# Substitutions in an antibody Fv modelled against a DUF2188 domain-containing protein

Target, a DUF2188 domain-containing protein from Bacteroidota: MRRFHLTPVFQFWLLKEDGDKTSYKVFKTNKKIAIKKCAEELNLLGSGVSLIIHKRDGKFQEERTYPRKADPKSSPG

Starting Fv, with heavy (HC) and light (LC) chains each numbered sequentially: VH: QVQLVQSGAEVKKPGESVKVSCKASGYTSPSDTIHWVRQAPGQGLEWMGWISIYYDIDQYNEKFKGRVTITADKSTSTAYMELSSLRSEDTAVYYCARANYYTSYWGQGTTVTVSS VL: DIQMTQSPSSLSASVGDRVTITCKASQNVDDEFAWYQQKPGKAPKLLISSATNLQSGVPSRFSGSGSGTDFTLTISSLQPEDFATYFCQQTKDSPVTFGQGTKVEIK

The two are predicted to dock like this:
């Protein structure tokens, strides 16, 4: 499964795929909006992908899978 | 040990430009940023902007946009701040500071004096 | 811009005194707030991050409290090396802004 990371760069948020040397996307927004924009981008890929969302200090916060499953009750967390 | 070493003091005339360098050494992370902060004599601290050396992402204080250019050279781990159209009120100590968000390793400061 | 207002602007204190400095933000900054110490001719030094997190190497006599708009720096027993100017900072919103400073002087 392809894996992406949403990491902080000061007040902005960076989306980058694991192992990708040159491609990234910067969201000059707050975290909530950046996550929404990530969902929009990753849903378009047509296959399951993983997004690792990081805290302001760079540590792991949570993992989401896209496209989102149709059964939101199966694994609340 | 993160260390930031800035270029030396500058004396300028109104209308000129100044370019201050800030060389970072020690441990570096792609998420680290270099901020520029100035302090006029007897006054407080004024944030000018920041750059990510690794990702070449920047943000400027709108007050200085149009007169300030912040750049970086990844190969030398050096950030630069250039302030153009200098005025006497630009006389200050200019600091670079490295932050992962708050964590702050500060350079020694560069005194820029603008006098006619 | 978010304005950061410190009180007092200056104070005189003796070694051993308990010193309290306050900082008020014009808007909510949550805990995205820091305290710095600056001695004459030197760069600022980060004391406290995220409103309450004491930085490594900073003496335990320093503490920070508050969230939102009202923040406090406390020095429980002032030492000779603590005579300096203290600045608050918010990083919630751009531009990053600092308080005007509080000068702590020996009396």
């Amino acid at each position: 499964m392809r894996r992406f990371h949403l990491t902080p760069v000061f007040q902005f948020w960076l989306l980058k795929e694991d192992g990708d040397k040159t491609s990234y996307k910067v969201f000059k927004t707050n975290k909530k909006i950046a996550i929404k924009k990530c969902a929009e981008e990753l849903n378009l890929l047509g296959s399951g992908v993983s997004l690792i969302i990081h805290k302001r200090d760079g540590k792991f916060q949570e993992e989401r899978t896209y496209p989102r499953k149709a059964d939101p009750k199966s694994s609340p967390g | 040990q993160v260390q930031l070493v800035q270029s030396g003091a500058e004396v300028k005339k109104p209308g000129e430009s100044v370019k201050v360098s800030c060389k970072a050494s020690g441990y570096t992370s792609p998420s680290d940023t270099i901020h520029w902060v100035r302090q006029a004599p007897g006054q407080g601290l004024e944030w000018m902007g920041w750059i990510s050396i690794y990702y070449d992402i920047d943000q400027y204080n709108e007050k200085f946009k149009g007169r300030v250019t912040i750049t970086a050279d990844k190969s030398t781990s050096t950030a630069y701040m250039e302030l153009s159209s200098l005025r006497s009120e630009d006389t200050a100590v200019y600091y670079c500071a490295r932050a992962n968000y708050y964590t702050s390793y500060w350079g020694q400061g560069t005194t820029v004096t603008v006098s006619s | 811009d978010i304005q950061m207002t410190q009180s007092p602007s200056s104070l005189s204190a003796s070694v051993g005194d308990r010193v309290t400095i306050t900082c008020k933000a014009s808007q909510n900054v949550d805990d995205e707030f820091a305290w710095y110490q600056q001695k004459p001719g030197k760069a600022p030094k980060l004391l406290i991050s995220s409103a309450t997190n004491l930085q490594s190497g900073v003496p335990s006599r320093f503490s920070g409290s508050g969230s939102g708009t009202d923040f406090t720096l406390t020095i429980s027993s002032l030492q000779p090396e603590d005579f300096a100017t203290y600045f608050c900072q918010q990083t919630k919103d751009s531009p990053v802004t600092f308080g005007q400073g509080t000068k702590v002087e020996i009396k």

All structures and binding outcomes described here are computed rather than measured.

Round 1. HC Y55N with LC V96I is predicted to weaken binding greatly. In the starting design, HC Tyr55 in CDR-H2 lies against target Leu14 and Tyr24 and makes a backbone hydrogen bond to the latter, while LC Val96 in CDR-L3 touches target Phe10. The variant yields no reliable complex. Asparagine may offer too little nonpolar surface, or isoleucine too much bulk. The starting design remains the template.

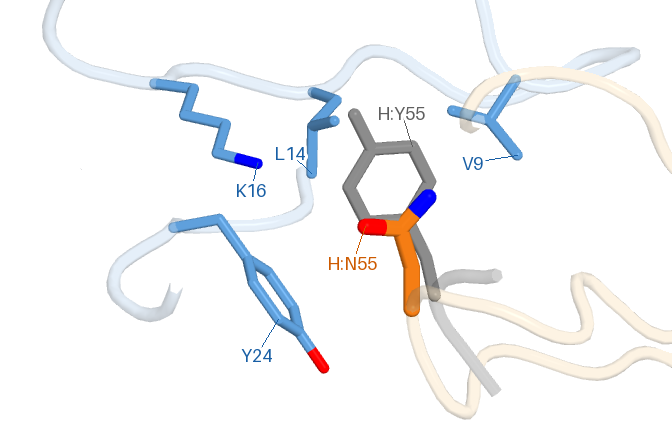
HC Y55N near target Val9, Leu14, Lys16 and Tyr24, with the old side chain gray, the new one orange and target residues blue. In every panel, a dashed line is a polar contact in that particular model; the discussion ignores those that don't recur across predictions.

Round 2. The pair HC W50A and HC Y101W ranks far worse than the template. HC Trp50 in CDR-H2 covers target Val9, Phe10 and Phe12, and HC Tyr101 in CDR-H3 rests against target Arg56. The variant cannot be placed with confidence. Alanine probably leaves the hydrophobic patch poorly covered, although the larger ring at HC 101 may also interfere.

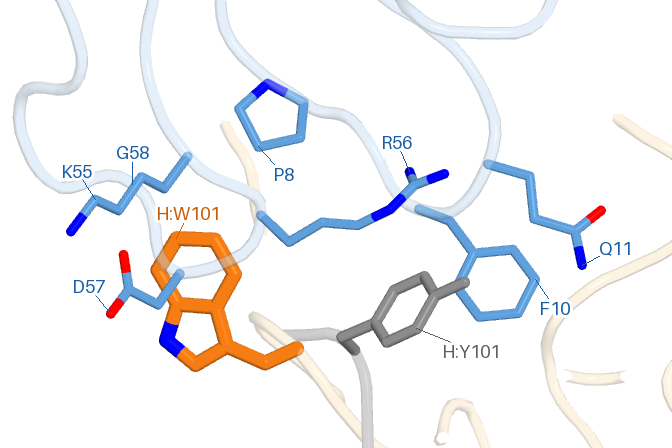
HC Y101W, laid onto the earlier design's pose, near target Phe10, Gln11 and Arg56.

Round 3. LC T91L with LC K92T, both in CDR-L3, is predicted to strengthen binding. LC Leu91 keeps threonine's contact with target Phe10 and its backbone hydrogen bond to target Gln11, which LC 92 only grazes before and after. HC Tyr102 gains a contact with target Arg56. Leucine may suit the phenyl ring better, and removing lysine may ease the approach to a basic part of the target. This variant becomes the template.

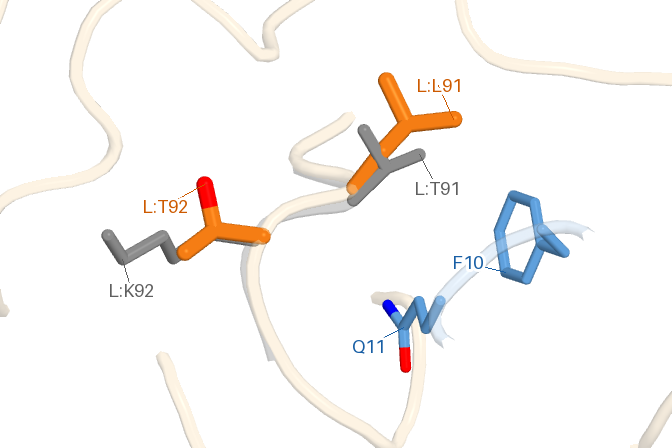
LC T91L and LC K92T with target Phe10 and Gln11.

Round 4. Predicted affinity is lower with HC S31A and LC S94V. HC 31 in CDR-H1 stays at the margin of target Pro8. In CDR-L3, LC Val94 presses against target Gln11, which the serine only brushed. A nonpolar group beside a polar amide may be a poor exchange for a hydroxyl, but the two substitutions are not separated.

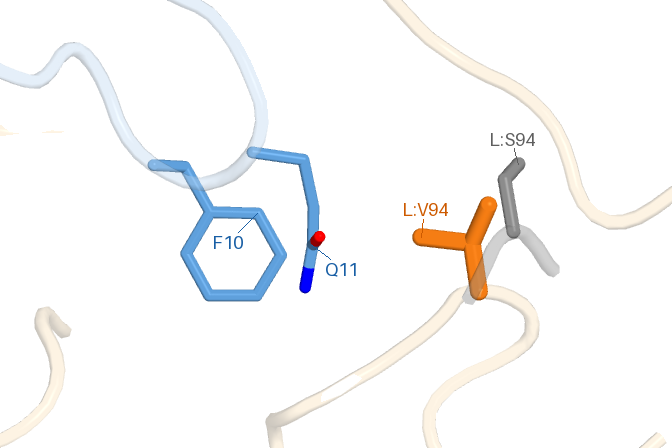
LC S94V with target Phe10 and Gln11.

Round 5. Combining HC T33W with LC V96I is predicted to be strongly deleterious. In the template, HC Thr33 in CDR-H1 lightly touches target Val9 and Phe10, and LC Val96 also meets Phe10. No dependable binding mode emerges for the variant. Both substitutions add volume around the same target ring, so crowding is a plausible cause.

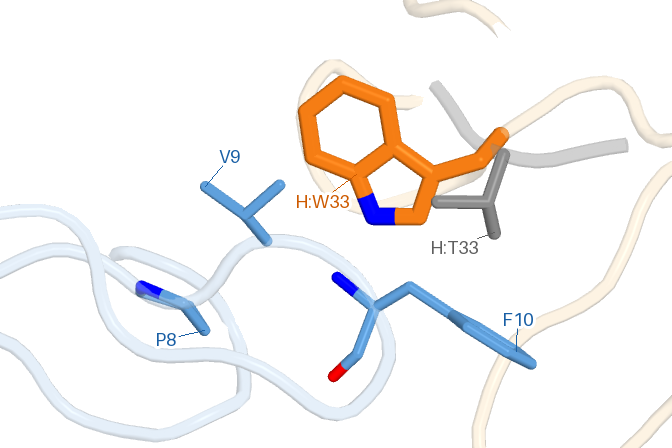
HC T33W near target Pro8, Val9 and Phe10.

Round 6. With HC T33I and HC Y101S, predicted binding is much weaker. HC Ile33 makes fuller contact with target Phe10 than threonine does. The template's HC Tyr101 reaches both target Phe10 and Arg56, whereas serine meets only Arg56, adding a hydrogen bond to its backbone. HC Ile57 also loses target Val9. The new contacts apparently do not compensate for the lost surface.

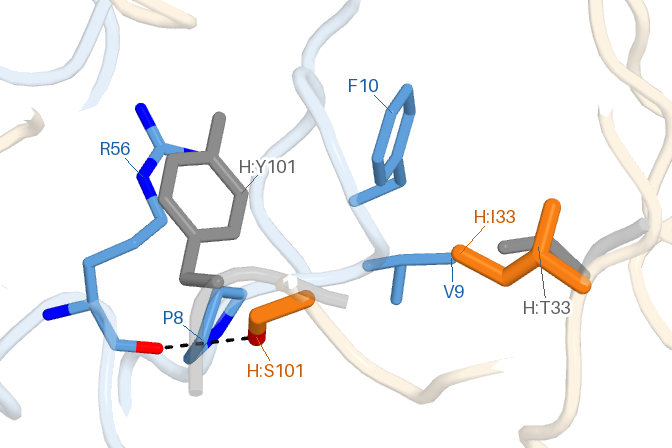
HC Y101S and HC T33I near target Pro8, Val9, Phe10 and Arg56, with the old binder laid onto the new pose.

Round 7. HC Y101N with the reversion LC L91T ranks worse. HC Asn101 is left at the fringe of target Phe10 and Arg56, and neighboring HC Tyr102 loses target Arg56 and Asp57. LC Thr91 retains the same contacts as leucine. CDR-H3 thus seems to loosen its hold on this target loop, though either substitution could be responsible.

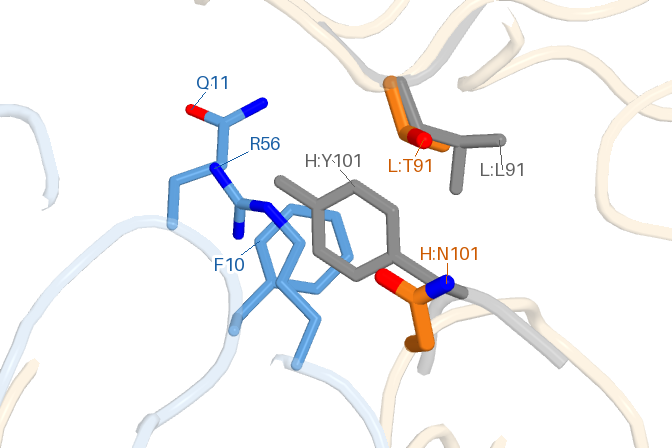
HC Y101N and LC L91T with target Phe10, Gln11 and Arg56.

Round 8. A large drop in affinity is predicted for HC T33P with HC Y101R. HC Pro33 moves into contact with target Phe10. HC Arg101 trades tyrosine's packing against Phe10 for a hydrogen bond to its backbone, and brings a positive charge close to target Arg56. Repulsion is a likely cost, and proline may also strain CDR-H1.

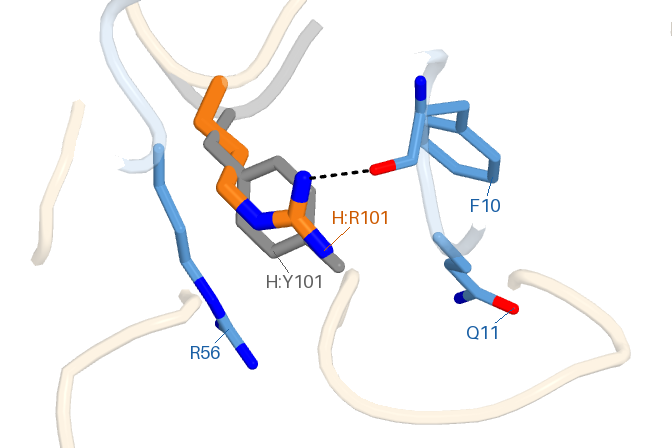
HC Y101R with target Phe10, Gln11 and Arg56.

Round 9. HC Y54T together with HC Y101K is predicted to weaken binding. HC 54 in CDR-H2 has no persistent target contact with either side chain. HC Lys101 gives up target Phe10 and sits beside the like-charged target Arg56, which HC Tyr102 no longer touches. HC Asp58 gains a backbone hydrogen bond to target Lys28. As in round 8, a cation seems ill suited to a place where an aromatic ring can lie along the arginine.

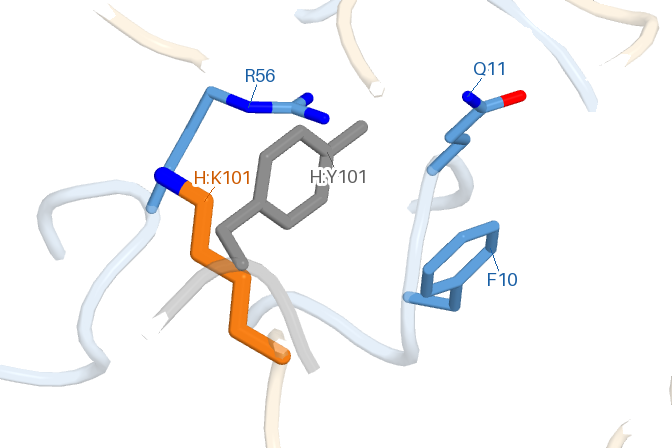
HC Y101K with target Phe10, Gln11 and Arg56.

Round 10. The variant carrying LC S94Y and LC V96I ranks far worse. LC Tyr94 hydrogen-bonds to target Gln11 and contacts both Gln11 and Phe12, more than serine achieves. LC Ile96 stays on target Phe10, but HC Tyr101 loses that residue. These contacts do not explain so large a decline. All three variants with V96I fare much worse, which casts suspicion on it without isolating it.

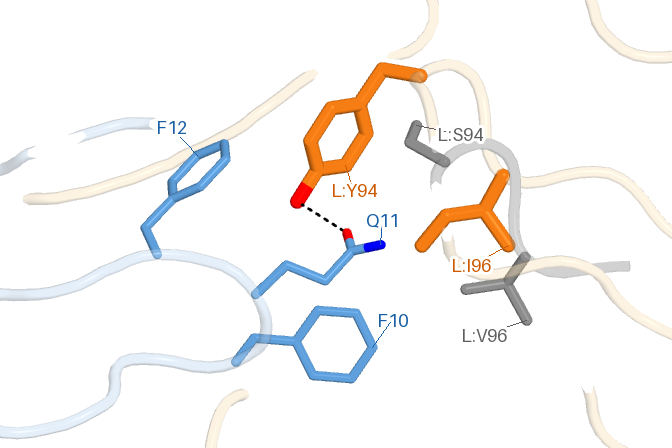
LC V96I and LC S94Y with target Phe10, Gln11 and Phe12.

Round 11. Predicted affinity is much lower for HC W50Y with LC S94L. Here HC Tyr50 retains target Phe10 but lacks tryptophan's contacts with Val9 and Phe12. LC Leu94 lies against target Gln11, as valine does in round 4. Reduced coverage of the hydrophobic patch and added bulk beside the glutamine may both contribute.

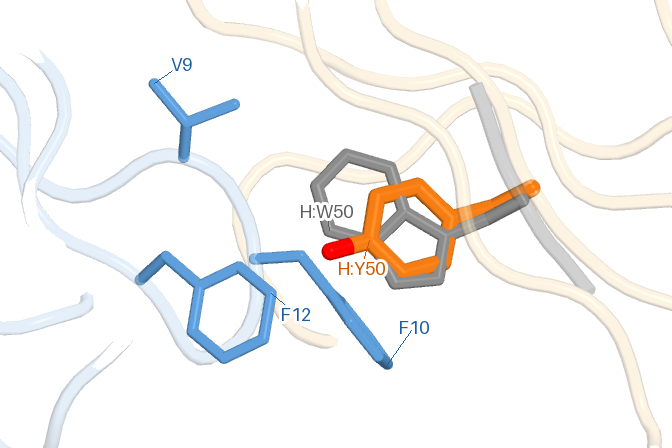
HC W50Y with target Val9, Phe10 and Phe12.

Round 12. HC W50K and HC Y54H are together predicted to be highly deleterious. The modelled complex is too uncertain for contacts to be assigned. Since HC Tyr54 has no lasting target contact in the template, the likelier cause is the charged lysine replacing the ring that covers target Val9, Phe10 and Phe12.

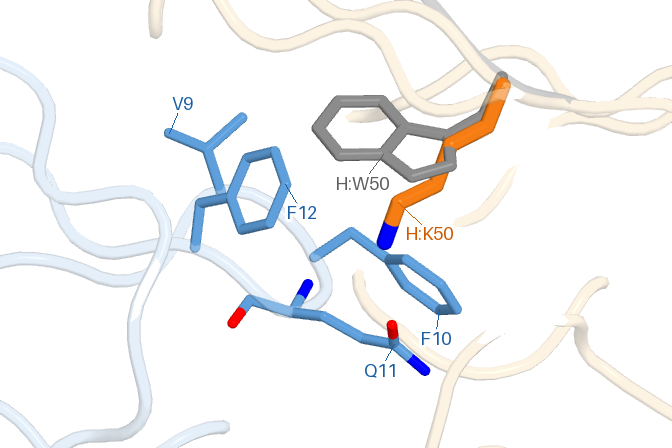
HC W50K, laid onto the earlier design's pose, near target Val9, Phe10, Gln11 and Phe12.

Round 13. Predicted binding is weaker with HC T33G and HC H35R, both in CDR-H1. HC Gly33 only skims target Phe10, while HC Arg35 keeps histidine's contact with it and adds a hydrogen bond to target Gln11. The binder shifts, bringing HC Tyr101 onto target Pro8, Asp57 and Gly58. HC Tyr101 and LC Leu91 both lose Phe10, and HC Ile57 loses target Phe12. A long, charged side chain may disrupt the nonpolar enclosure of Phe10.

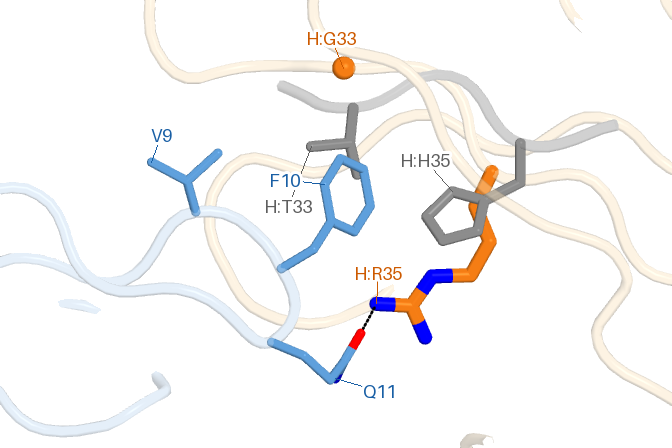
HC H35R and HC T33G with target Val9, Phe10 and Gln11.

Round 14. HC P30I with the reversion LC T92K ranks worse. HC 30 makes no steady contact in either form, and LC 92 remains marginal to target Gln11. HC Tyr102 loses target Arg56, the contact gained in round 3. This is consistent with threonine being preferred at LC 92, although removing the proline could also alter CDR-H1.

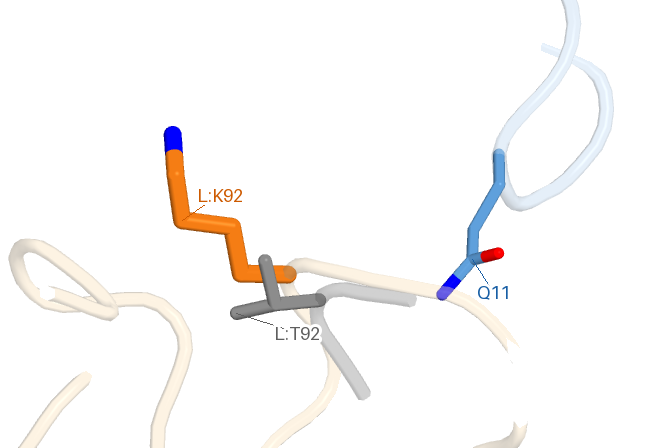
LC T92K with target Gln11.

Round 15. Introducing HC W50D and LC D93W is predicted to weaken binding sharply. HC Asp50 keeps target Phe10 but loses Val9 and Phe12. LC Trp93 makes a backbone hydrogen bond to target Gln11, which the aspartate scarcely reaches, and HC Gln59 and Tyr101 also engage Gln11. HC Tyr102 loses target Arg56 and Asp57. The gains at Gln11 probably cannot offset these losses and a carboxylate placed against a phenyl ring.

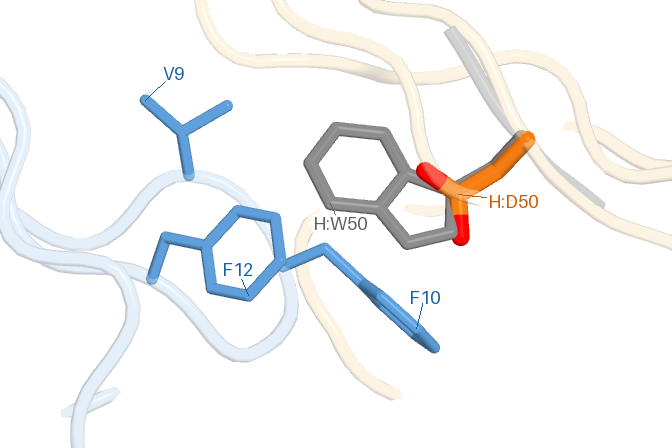
HC W50D with target Val9, Phe10 and Phe12.

Round 16. HC H35L with HC W50Y is predicted to be beneficial. HC Leu35 takes over histidine's contact with target Phe10. HC Tyr50 lacks tryptophan's contact with target Val9 but spans Phe10, Gln11 and Phe12, and hydrogen-bonds to the Phe12 backbone. HC Thr33 and framework Trp47 close in on Phe10, and HC Ser52 reaches Phe12. Meanwhile HC Ile57 loses Val9, HC Gln59 loses Phe12 and HC Tyr101 loses Phe10. The contrast with round 11 suggests that Tyr50 depends on its surroundings, perhaps needing leucine at HC 35 or serine at LC 94. This variant becomes the template.

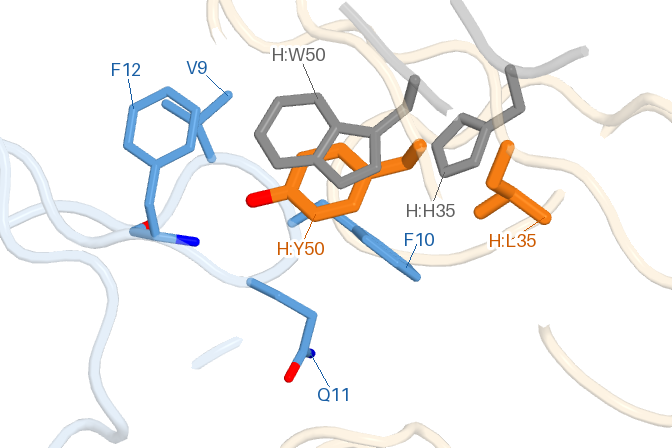
HC W50Y and HC H35L with target Val9, Phe10, Gln11 and Phe12.

Round 17. LC D31E with LC E32D, both in CDR-L1, ranks far worse than the new template. LC 31 stays peripheral to target Lys55, and LC Asp32 preserves glutamate's packing and salt bridge with target Arg56. However, HC Tyr50, Ser52 and Tyr55 all lose target Phe12, while HC Gln59 regains it and HC Ile57 regains target Val9. The shorter acid may hold its salt bridge only by displacing the heavy chain, though the two substitutions are not tested apart.

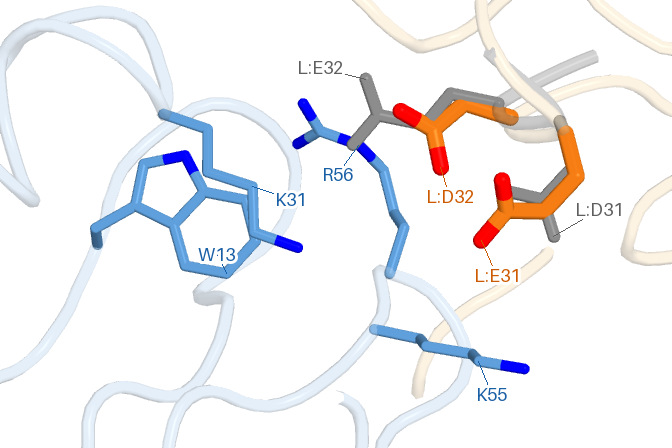
LC E32D and LC D31E with target Trp13, Lys31, Lys55 and Arg56.

The best design is that of round 16, carrying HC H35L, HC W50Y, LC T91L and LC K92T. It ranks far better than the starting design, and its interface is predicted with confidence.

Final Fv: VH: QVQLVQSGAEVKKPGESVKVSCKASGYTSPSDTILWVRQAPGQGLEWMGYISIYYDIDQYNEKFKGRVTITADKSTSTAYMELSSLRSEDTAVYYCARANYYTSYWGQGTTVTVSS VL: DIQMTQSPSSLSASVGDRVTITCKASQNVDDEFAWYQQKPGKAPKLLISSATNLQSGVPSRFSGSGSGTDFTLTISSLQPEDFATYFCQQLTDSPVTFGQGTKVEIK

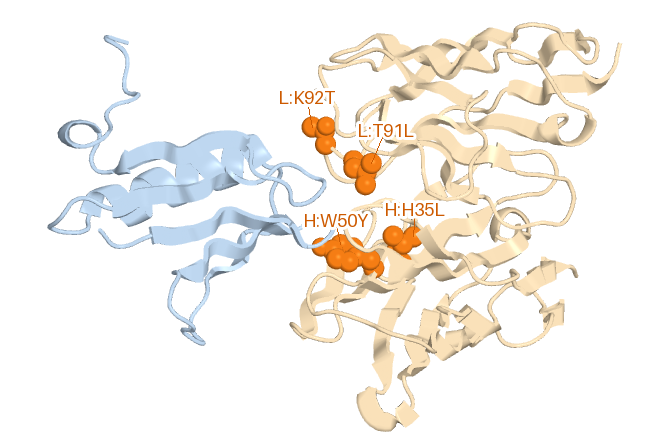
The final complex, with the target pale blue, the binder pale orange and side chains that differ from the start as orange spheres.

The predictions favor a largely nonpolar enclosure for target Phe10, formed by HC Thr33, Leu35, Trp47, Tyr50 and Ala99 with LC Leu91 and Val96. HC 50 is best aromatic, with tyrosine favored in the Leu35 background, where it also hydrogen-bonds to the target backbone. HC Tyr55 and Ile57 extend the hydrophobic cover across target Val9, Phe12, Leu14, Tyr24 and Val26.

Around target Arg56 and Asp57, the favored arrangement is tyrosine at HC 101 and 102 with a glutamate at LC 32 for the salt bridge to Arg56. Small polar residues complete the edge: in the final model, LC Thr92 makes a backbone hydrogen bond to target Arg56, and LC Ser50, Asp93 and Ser94 hydrogen-bond to target Asp57, Asn30 and Gln11, respectively.

The predictions disfavor charged residues at HC 35 or 50, alanine at HC 50, replacement of HC Tyr101, lysine at LC 92, larger side chains at LC 94 or 96, and a shorter acid at LC 32. Every tested replacement of HC Thr33 also belongs to a lower-ranking variant. Because all substitutions come in pairs, these preferences are inferred from combinations, and an added hydrogen bond or contact does not by itself signal stronger predicted binding.